Fitting a nanobody to a DUF306 protein

How can a nanobody cover a surface where oily side chains sit right beside charged ones? That is the problem posed by this site on a DUF306 domain-containing protein from Rhodobacterales. A helix presents leucine, phenylalanine, alanine and glycine among glutamates, with histidines and aspartates nearby. A binder has to bury the nonpolar parts while leaving the polar groups a partner or access to water.

Target sequence: MLRAIALVPLLALLQCDKDETVAAYGAGGKIWRLQEIDRQPFQASATLSFSEEGRIAGEGPCNSYSGVQAAPYPWFEVKNLSATHMACPDLEAEGSYFAALMAMTQSEVSGDVLILRNEDGHEMVFTAAE

Starting nanobody sequence: QVQLQESGGGLVQAGGSLRLSCKASGIKSNVNLMTWYRQAPGKERELVALIVGIDLTHTVDSVKGRFTISRDNVQNTVYLEMNNLKPEDTAVYYCNAKLGGYVESYWGQGTQVTVSS

Predicted complex (target, then binder):
């Protein structure tokens, strides 16, 4: 009987290892294309993808970028965002995209739609690009 | 509510250096886009450099390697360090702030930079 009691703590520890990010809830394995910021069409091209170990990557309007998103779903927090340094005509749109992405604190994914939001009422709407 | 004040402009000889400052007040968001623009006489306003957060920076090719943008989030101040200045850099320099994903932007009044040959 004492041997059976020791198994209960091990099962609780195993539950702490599961992936809790938005990637595990439907965002992983897709390329997300930005459609809107704050209900206004985004005037350039931006993509977002979620890879293993809480990493993100994508193509901004001018530059490739990467970062970390390890917050558990439905939360969202981008850290350590870095990008290449190419200049192009869409550099202002790229700055706006990165600033918006870094300001988001919540995520919602349903099928081929990903919505990011924050407590100030700002939002970003992505659709899956396959 | 958001107010931007540029300083640090002036007259400098070619090859010289200036450091521009843009102090922002009234910002309540924790992430913003801060941008330096310039406008030379008879020309349209053009992008010079931008910074997102603490250290995600970009500069345009015409000033790359000469100009460096940085910020101090505690003081809400953005800097433009300008080295090896050329007569072509003569312009009024403006800072601009966007908060989060807002389309709306806020402008400072500008600071004159004049580079003599």
């Amino acid at each position: 009987m004492l041997r059976a009691i020791a198994l209960v703590p091990l099962l609780a520890l195993l539950q702490c290892d599961k992936d809790e990010t938005v990637a595990a809830y439907g965002a992983g394995g897709k390329i997300w294309r930005l459609q809107e910021i704050d209900r206004q069409p985004f005037q350039a091209s931006a993509t977002l993808s979620f890879s293993e170990e809480g990493r993100i990557a994508g193509e901004g309007p001018c530059n490739s970028y990467s970062g970390v998103q390890a917050a558990p779903y439905p939360w969202f927090e981008v850290k350590n965002l870095s990008a290449t340094h190419m200049a192009c005509p869409d550099l202002e749109a790229e700055g706006s995209y990165f600033a918006a992405l870094m300001a988001m604190t919540q995520s919602e994914v349903s099928g081929d739609v990903l919505i990011l939001r924050n407590e100030d009422g700002h939002e970003m709407v992505f659709t899956a690009a396959e | 509510q958001v107010q931007l004040q540029e300083s640090g402009g002036g007259l400098v000889q070619a090859g010289g250096s200036l450091r521009l400052s843009c102090k922002a007040s009234g910002i309540k968001s924790n992430v913003n886009l801060m941008t330096w623009y310039r406008q030379a006489p008879g020309k349209e306003r053009e992008l010079v450099a931008l910074i997102v957060g603490i250290d995600l920076t970009h500069t345009v090719d015409s000033v790359k390697g000469r100009f460096t943008i940085s910020r101090d989030n505690v003081q809400n101040t953005v800097y433009l360090e300008m080295n090896n200045l050329k007569p072509e850099d003569t312009a009024v320099y403006y800072c601009n702030a966007k908060l989060g994903g807002y389309v709306e932007s806020y402008w400072g009044q500008g600071t004159q930079v004049t580079v003599s040959s």

All structures and outcomes here are a model's predictions, plausible but never measured. Residues are numbered sequentially along each chain, not by an antibody scheme. Each trial mutates the template, meaning the best binder so far.

1. Binder G101, in CDR3, just grazes target A100. Would G101W be a step backward? Result: Yes, predicted binding worsens, and the template stays. The tryptophan rests against target H122, but that contact probably does not repay the loss of glycine's compactness and flexibility.

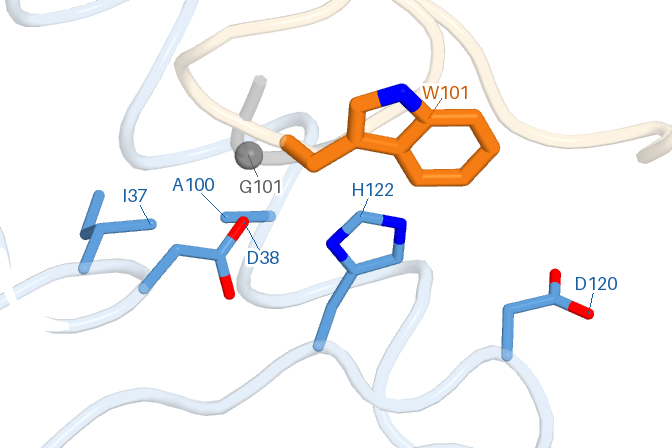
G101W is shown with target I37, D38, A100, D120 and H122, with the old side chain in gray, the new one in orange and target residues in blue. Each close-up shows one of several predicted models, with close polar atoms joined by dashes; the text counts only contacts that most of the models share.

2. In the binder's CDR3, Y102 lies against target H122 and V103 brushes target Q40. True or false: Y102R with V103K would favor binding. Result: False; the pair is predicted to disfavor it and is dropped. R102 keeps the contact with target H122 and adds a hydrogen bond, K103 still only skims target Q40, and binder N32 now meets target A99. These contacts do not explain the decline, and neither mutation can be blamed alone.

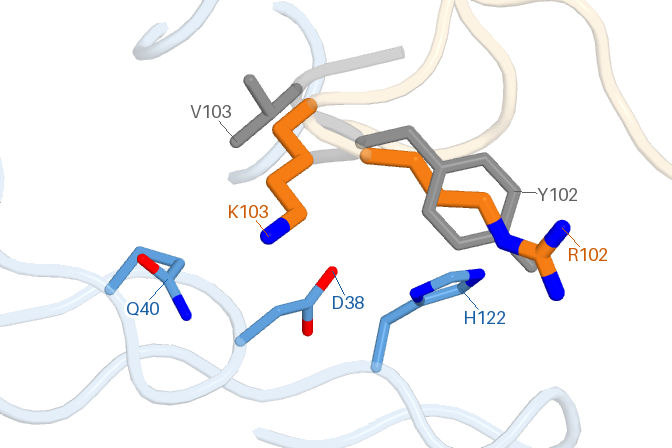
Y102R and V103K are shown with target D38, Q40 and H122.

3. Binder L33 in CDR1 covers target G95, and L50 in CDR2 leans on target L91. Would L33I with L50I make a stronger or weaker binder? Result: Much weaker, by prediction, so both leucines stay. The model finds no reliable binding arrangement. Isoleucine branches closer to the backbone than leucine, which may spoil the fit against the helix at either position.

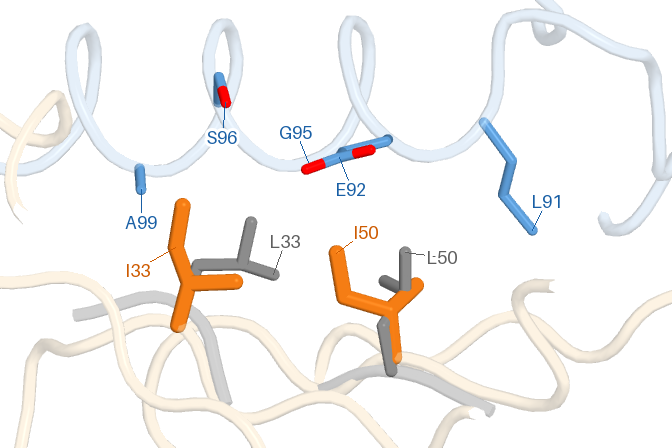
L33I and L50I are shown with target L91, E92, G95, S96 and A99.

4. Binder G100, in CDR3, makes only glancing contact with target A99 and A103. Would G100L set the binder back? Result: Yes, modelled binding declines, and glycine is kept. The leucine does reach target A103 and H122, but making room for it may bend the loop into a less favorable shape.

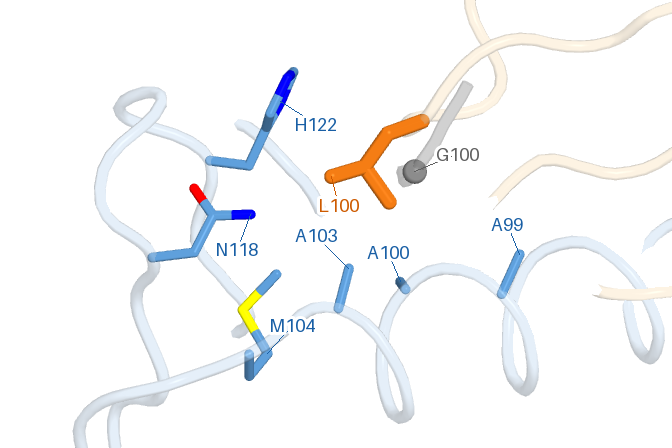
G100L is shown with target A99, A100, A103, M104, N118 and H122.

5. Binder S29, in CDR1, has no lasting contact with the target. True or false: S29I would help binding. Result: False; it is expected to hurt greatly, and the template is unchanged. The variant cannot be placed with confidence. Target contacts offer no explanation, though a branched, oily residue might disturb the conformation of CDR1.

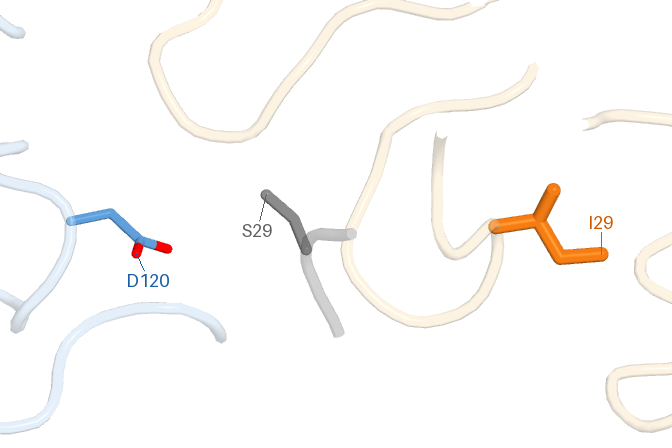
S29I is overlaid on the template's pose, with target D120.

6. Binder L33 sits over G95 of the target helix. Would you call the L33Y variant stronger or weaker? Result: Weaker in the model, so it is set aside. The tyrosine hydrogen-bonds to the backbone of target E92 and spreads over G95, S96 and A99. Binder Y102 also gains contact with target A99, including a hydrogen bond to its backbone. Despite these additions, the ring may be too large for such a close approach to the helix.

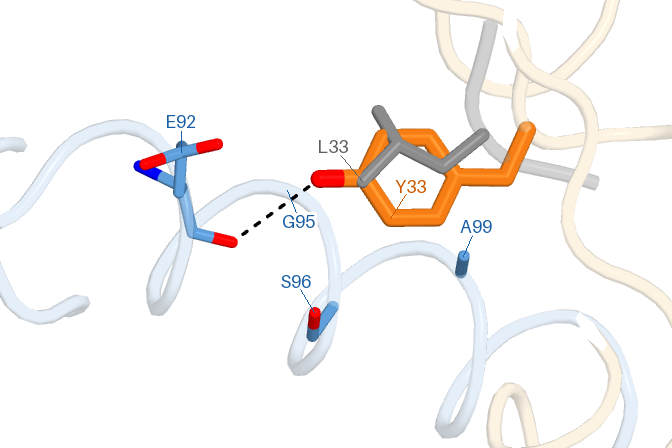
L33Y is shown with target E92, G95, S96 and A99.

7. Would L33H, replacing the same binder leucine over target G95, be a step backward? Result: Yes, a large one for predicted binding, and L33 remains. No dependable pose emerges. Glycine leaves a shallow hollow on a helix, and a flat, polar imidazole probably fills it less well than leucine does.

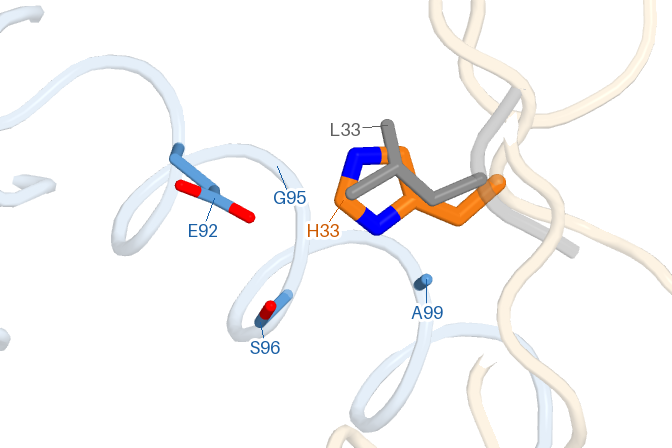
L33H is shown with target E92, G95, S96 and A99.

8. Binder L56, in CDR2, nestles against target L81 and F98. True or false: L56W would favor binding. Result: False; computed binding is far poorer, and the mutation is discarded. The model no longer settles on a complex. Tryptophan suits an oily patch chemically, but its rigid double ring is probably too big for this one.

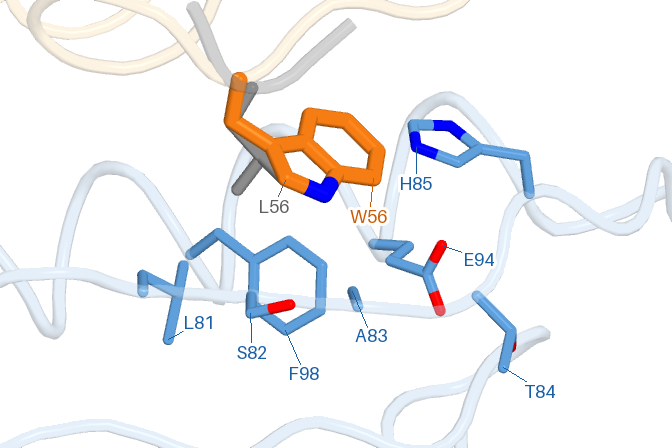
L56W is shown with target L81, S82, A83, T84, H85, E94 and F98.

9. Binder Y102 holds its side chain against target H122. Would Y102S give a stronger or weaker binder? Result: Much stronger, by prediction, and this variant becomes the template. The serine only brushes target D38 and H122, and binder L47 loses contact with target L91. The benefit may come from letting CDR3 settle once the ring is gone: in the new template, the backbone of binder G101 hydrogen-bonds to target H122, and binder V103 rests on target Q40.

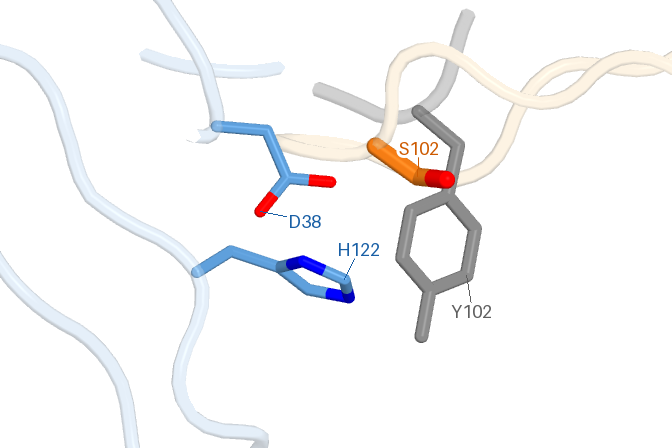
Y102S is shown with target D38 and H122.

10. Binder L33 now covers target G95 and S96, while binder V103 meets target Q40. Would L33T with V103H be a setback? Result: Yes, predicted binding falls sharply, and neither is kept. The pose is too uncertain to give new contacts. Threonine may cover the helix poorly, in line with the other replacements of L33, but V103H could also contribute.

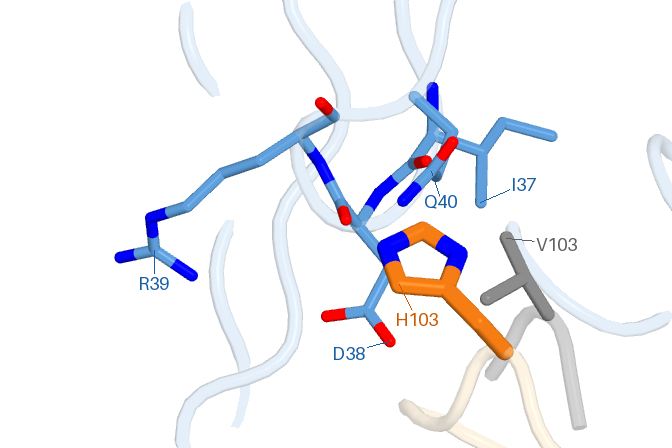
V103H is overlaid on the template's pose, with target I37, D38, R39 and Q40.

11. Binder G101 hydrogen-bonds through its backbone to target H122. True or false: G101L would improve binding. Result: False; the model strongly disfavors it, so G101 stays. The leucine touches target A100, M104 and H122, but the hydrogen bond is gone. Binder L47, L50 and L56 gain contacts, while binder V31 loses target M102 and A103, and binder H58 loses target H85. As with tryptophan, bulk here seems to interfere with how the nanobody sits.

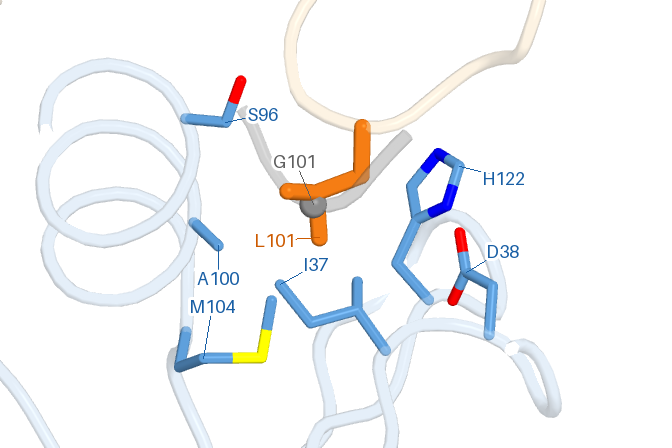
G101L is shown with target I37, D38, S96, A100, M104 and H122.

12. Binder N30 in CDR1 has no steady partner, and H58 in CDR2 lies against target H85 and L91. Would N30R with H58Q make the binder stronger or weaker? Result: Stronger in the model, and both mutations join the template. R30 forms a salt bridge with target D120. Q58 keeps contact with target L91 and hydrogen-bonds to target H85 and the backbone of T84. Binder K64 also regains a hydrogen bond to the backbone of target H85, and binder S102 rests on target H122. Either the charge pairing or glutamine's flexible amide could explain the gain, since neither is tested alone.

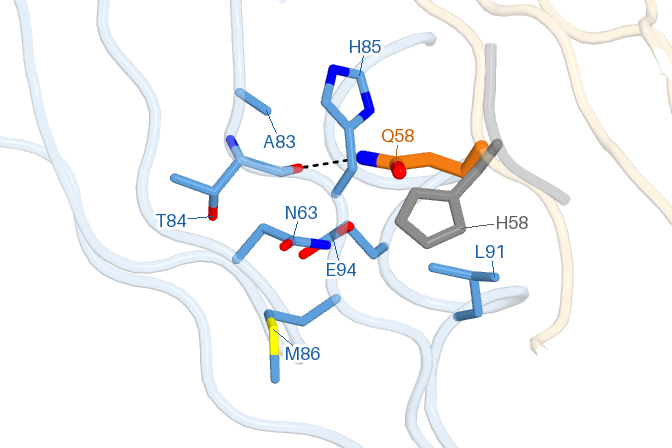
H58Q is shown with target N63, A83, T84, H85, M86, L91 and E94.

13. Binder V52, in CDR2, fits against target G95, F98 and A99. Would V52Q be a step backward? Result: Yes, expected binding is much worse, and valine is retained. The model cannot position the variant reliably. A longer, polar side chain probably crowds this nonpolar spot and leaves its amide without partners.

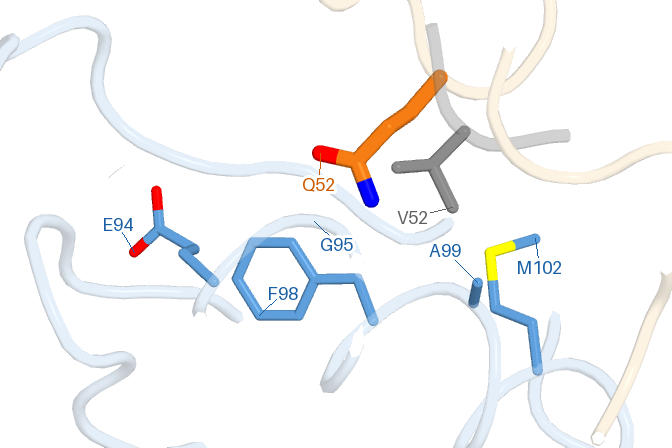
V52Q is shown with target E94, G95, F98, A99 and M102.

14. Binder L56 still spans target L81 and F98. True or false: L56A would favor binding. Result: False; predicted binding drops steeply, and the template stands. Alanine scarcely reaches target L81 and loses F98, while binder S102 slips off target H122. Together with L56W, this suggests that the patch needs a medium-sized hydrophobic residue.

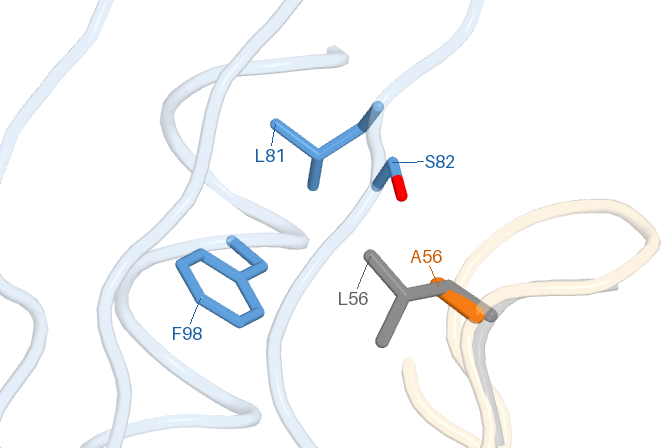
L56A is shown with target L81, S82 and F98.

15. Binder L50 presses on target L91 and G95, while binder G101 lightly skirts target I37, D38, A99, A100, M104 and H122. Would L50G with G101Y yield a stronger or weaker binder? Result: Far weaker, as computed, and the pair is dropped. No trustworthy pose is found. Lost packing at position 50 and crowding at 101 are both plausible causes, but their effects cannot be separated.

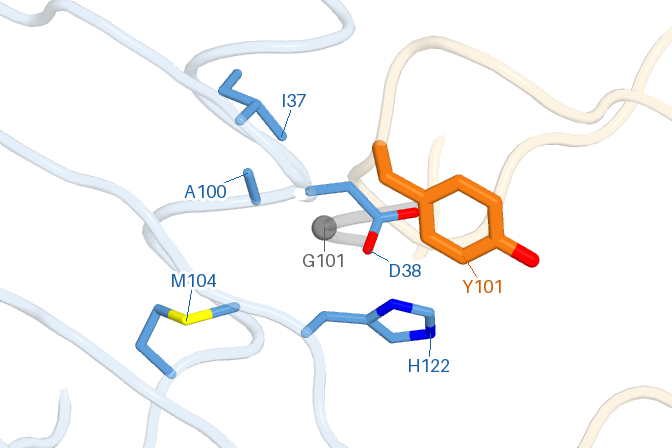
G101Y is overlaid on the template's pose, with target I37, D38, A100, M104 and H122.

The best design overall comes from trial 12. It carries N30R, H58Q and Y102S, and is predicted to bind far better than the starting nanobody, with a confidently modelled interface.

Final sequence: QVQLQESGGGLVQAGGSLRLSCKASGIKSRVNLMTWYRQAPGKERELVALIVGIDLTQTVDSVKGRFTISRDNVQNTVYLEMNNLKPEDTAVYYCNAKLGGSVESYWGQGTQVTVSS

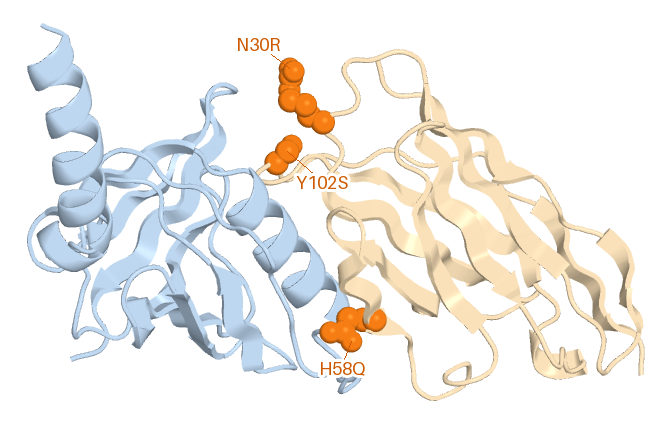
The whole final complex is shown with the target in pale blue, the binder in pale orange and the side chains that differ from the start as orange spheres.

What does this target want from a binder? The predictions favor a closely fitted aliphatic core: binder L33, L50 and V52 against the target helix around L91, G95, F98 and A99, and binder L56 on target L81 and F98. Every variant that alters this core fares worse, whether the new residue is larger, smaller, more polar or differently branched, although L50 is only changed alongside another mutation.

Around the core, the predictions favor matched polar groups. Binder R30 and Q58, supported as a pair, engage target D120 and the loop at T84 and H85. Binder Y37, K64 and K98, none of them varied, hydrogen-bond to target E92, the H85 backbone and S96, respectively.

Near target H122, the predictions favor a compact CDR3, with glycine at binder positions 100 and 101 and serine at 102. They argue against bulk in that stretch, against isoleucine at binder position 29, and against judging a mutation simply by the contacts it adds.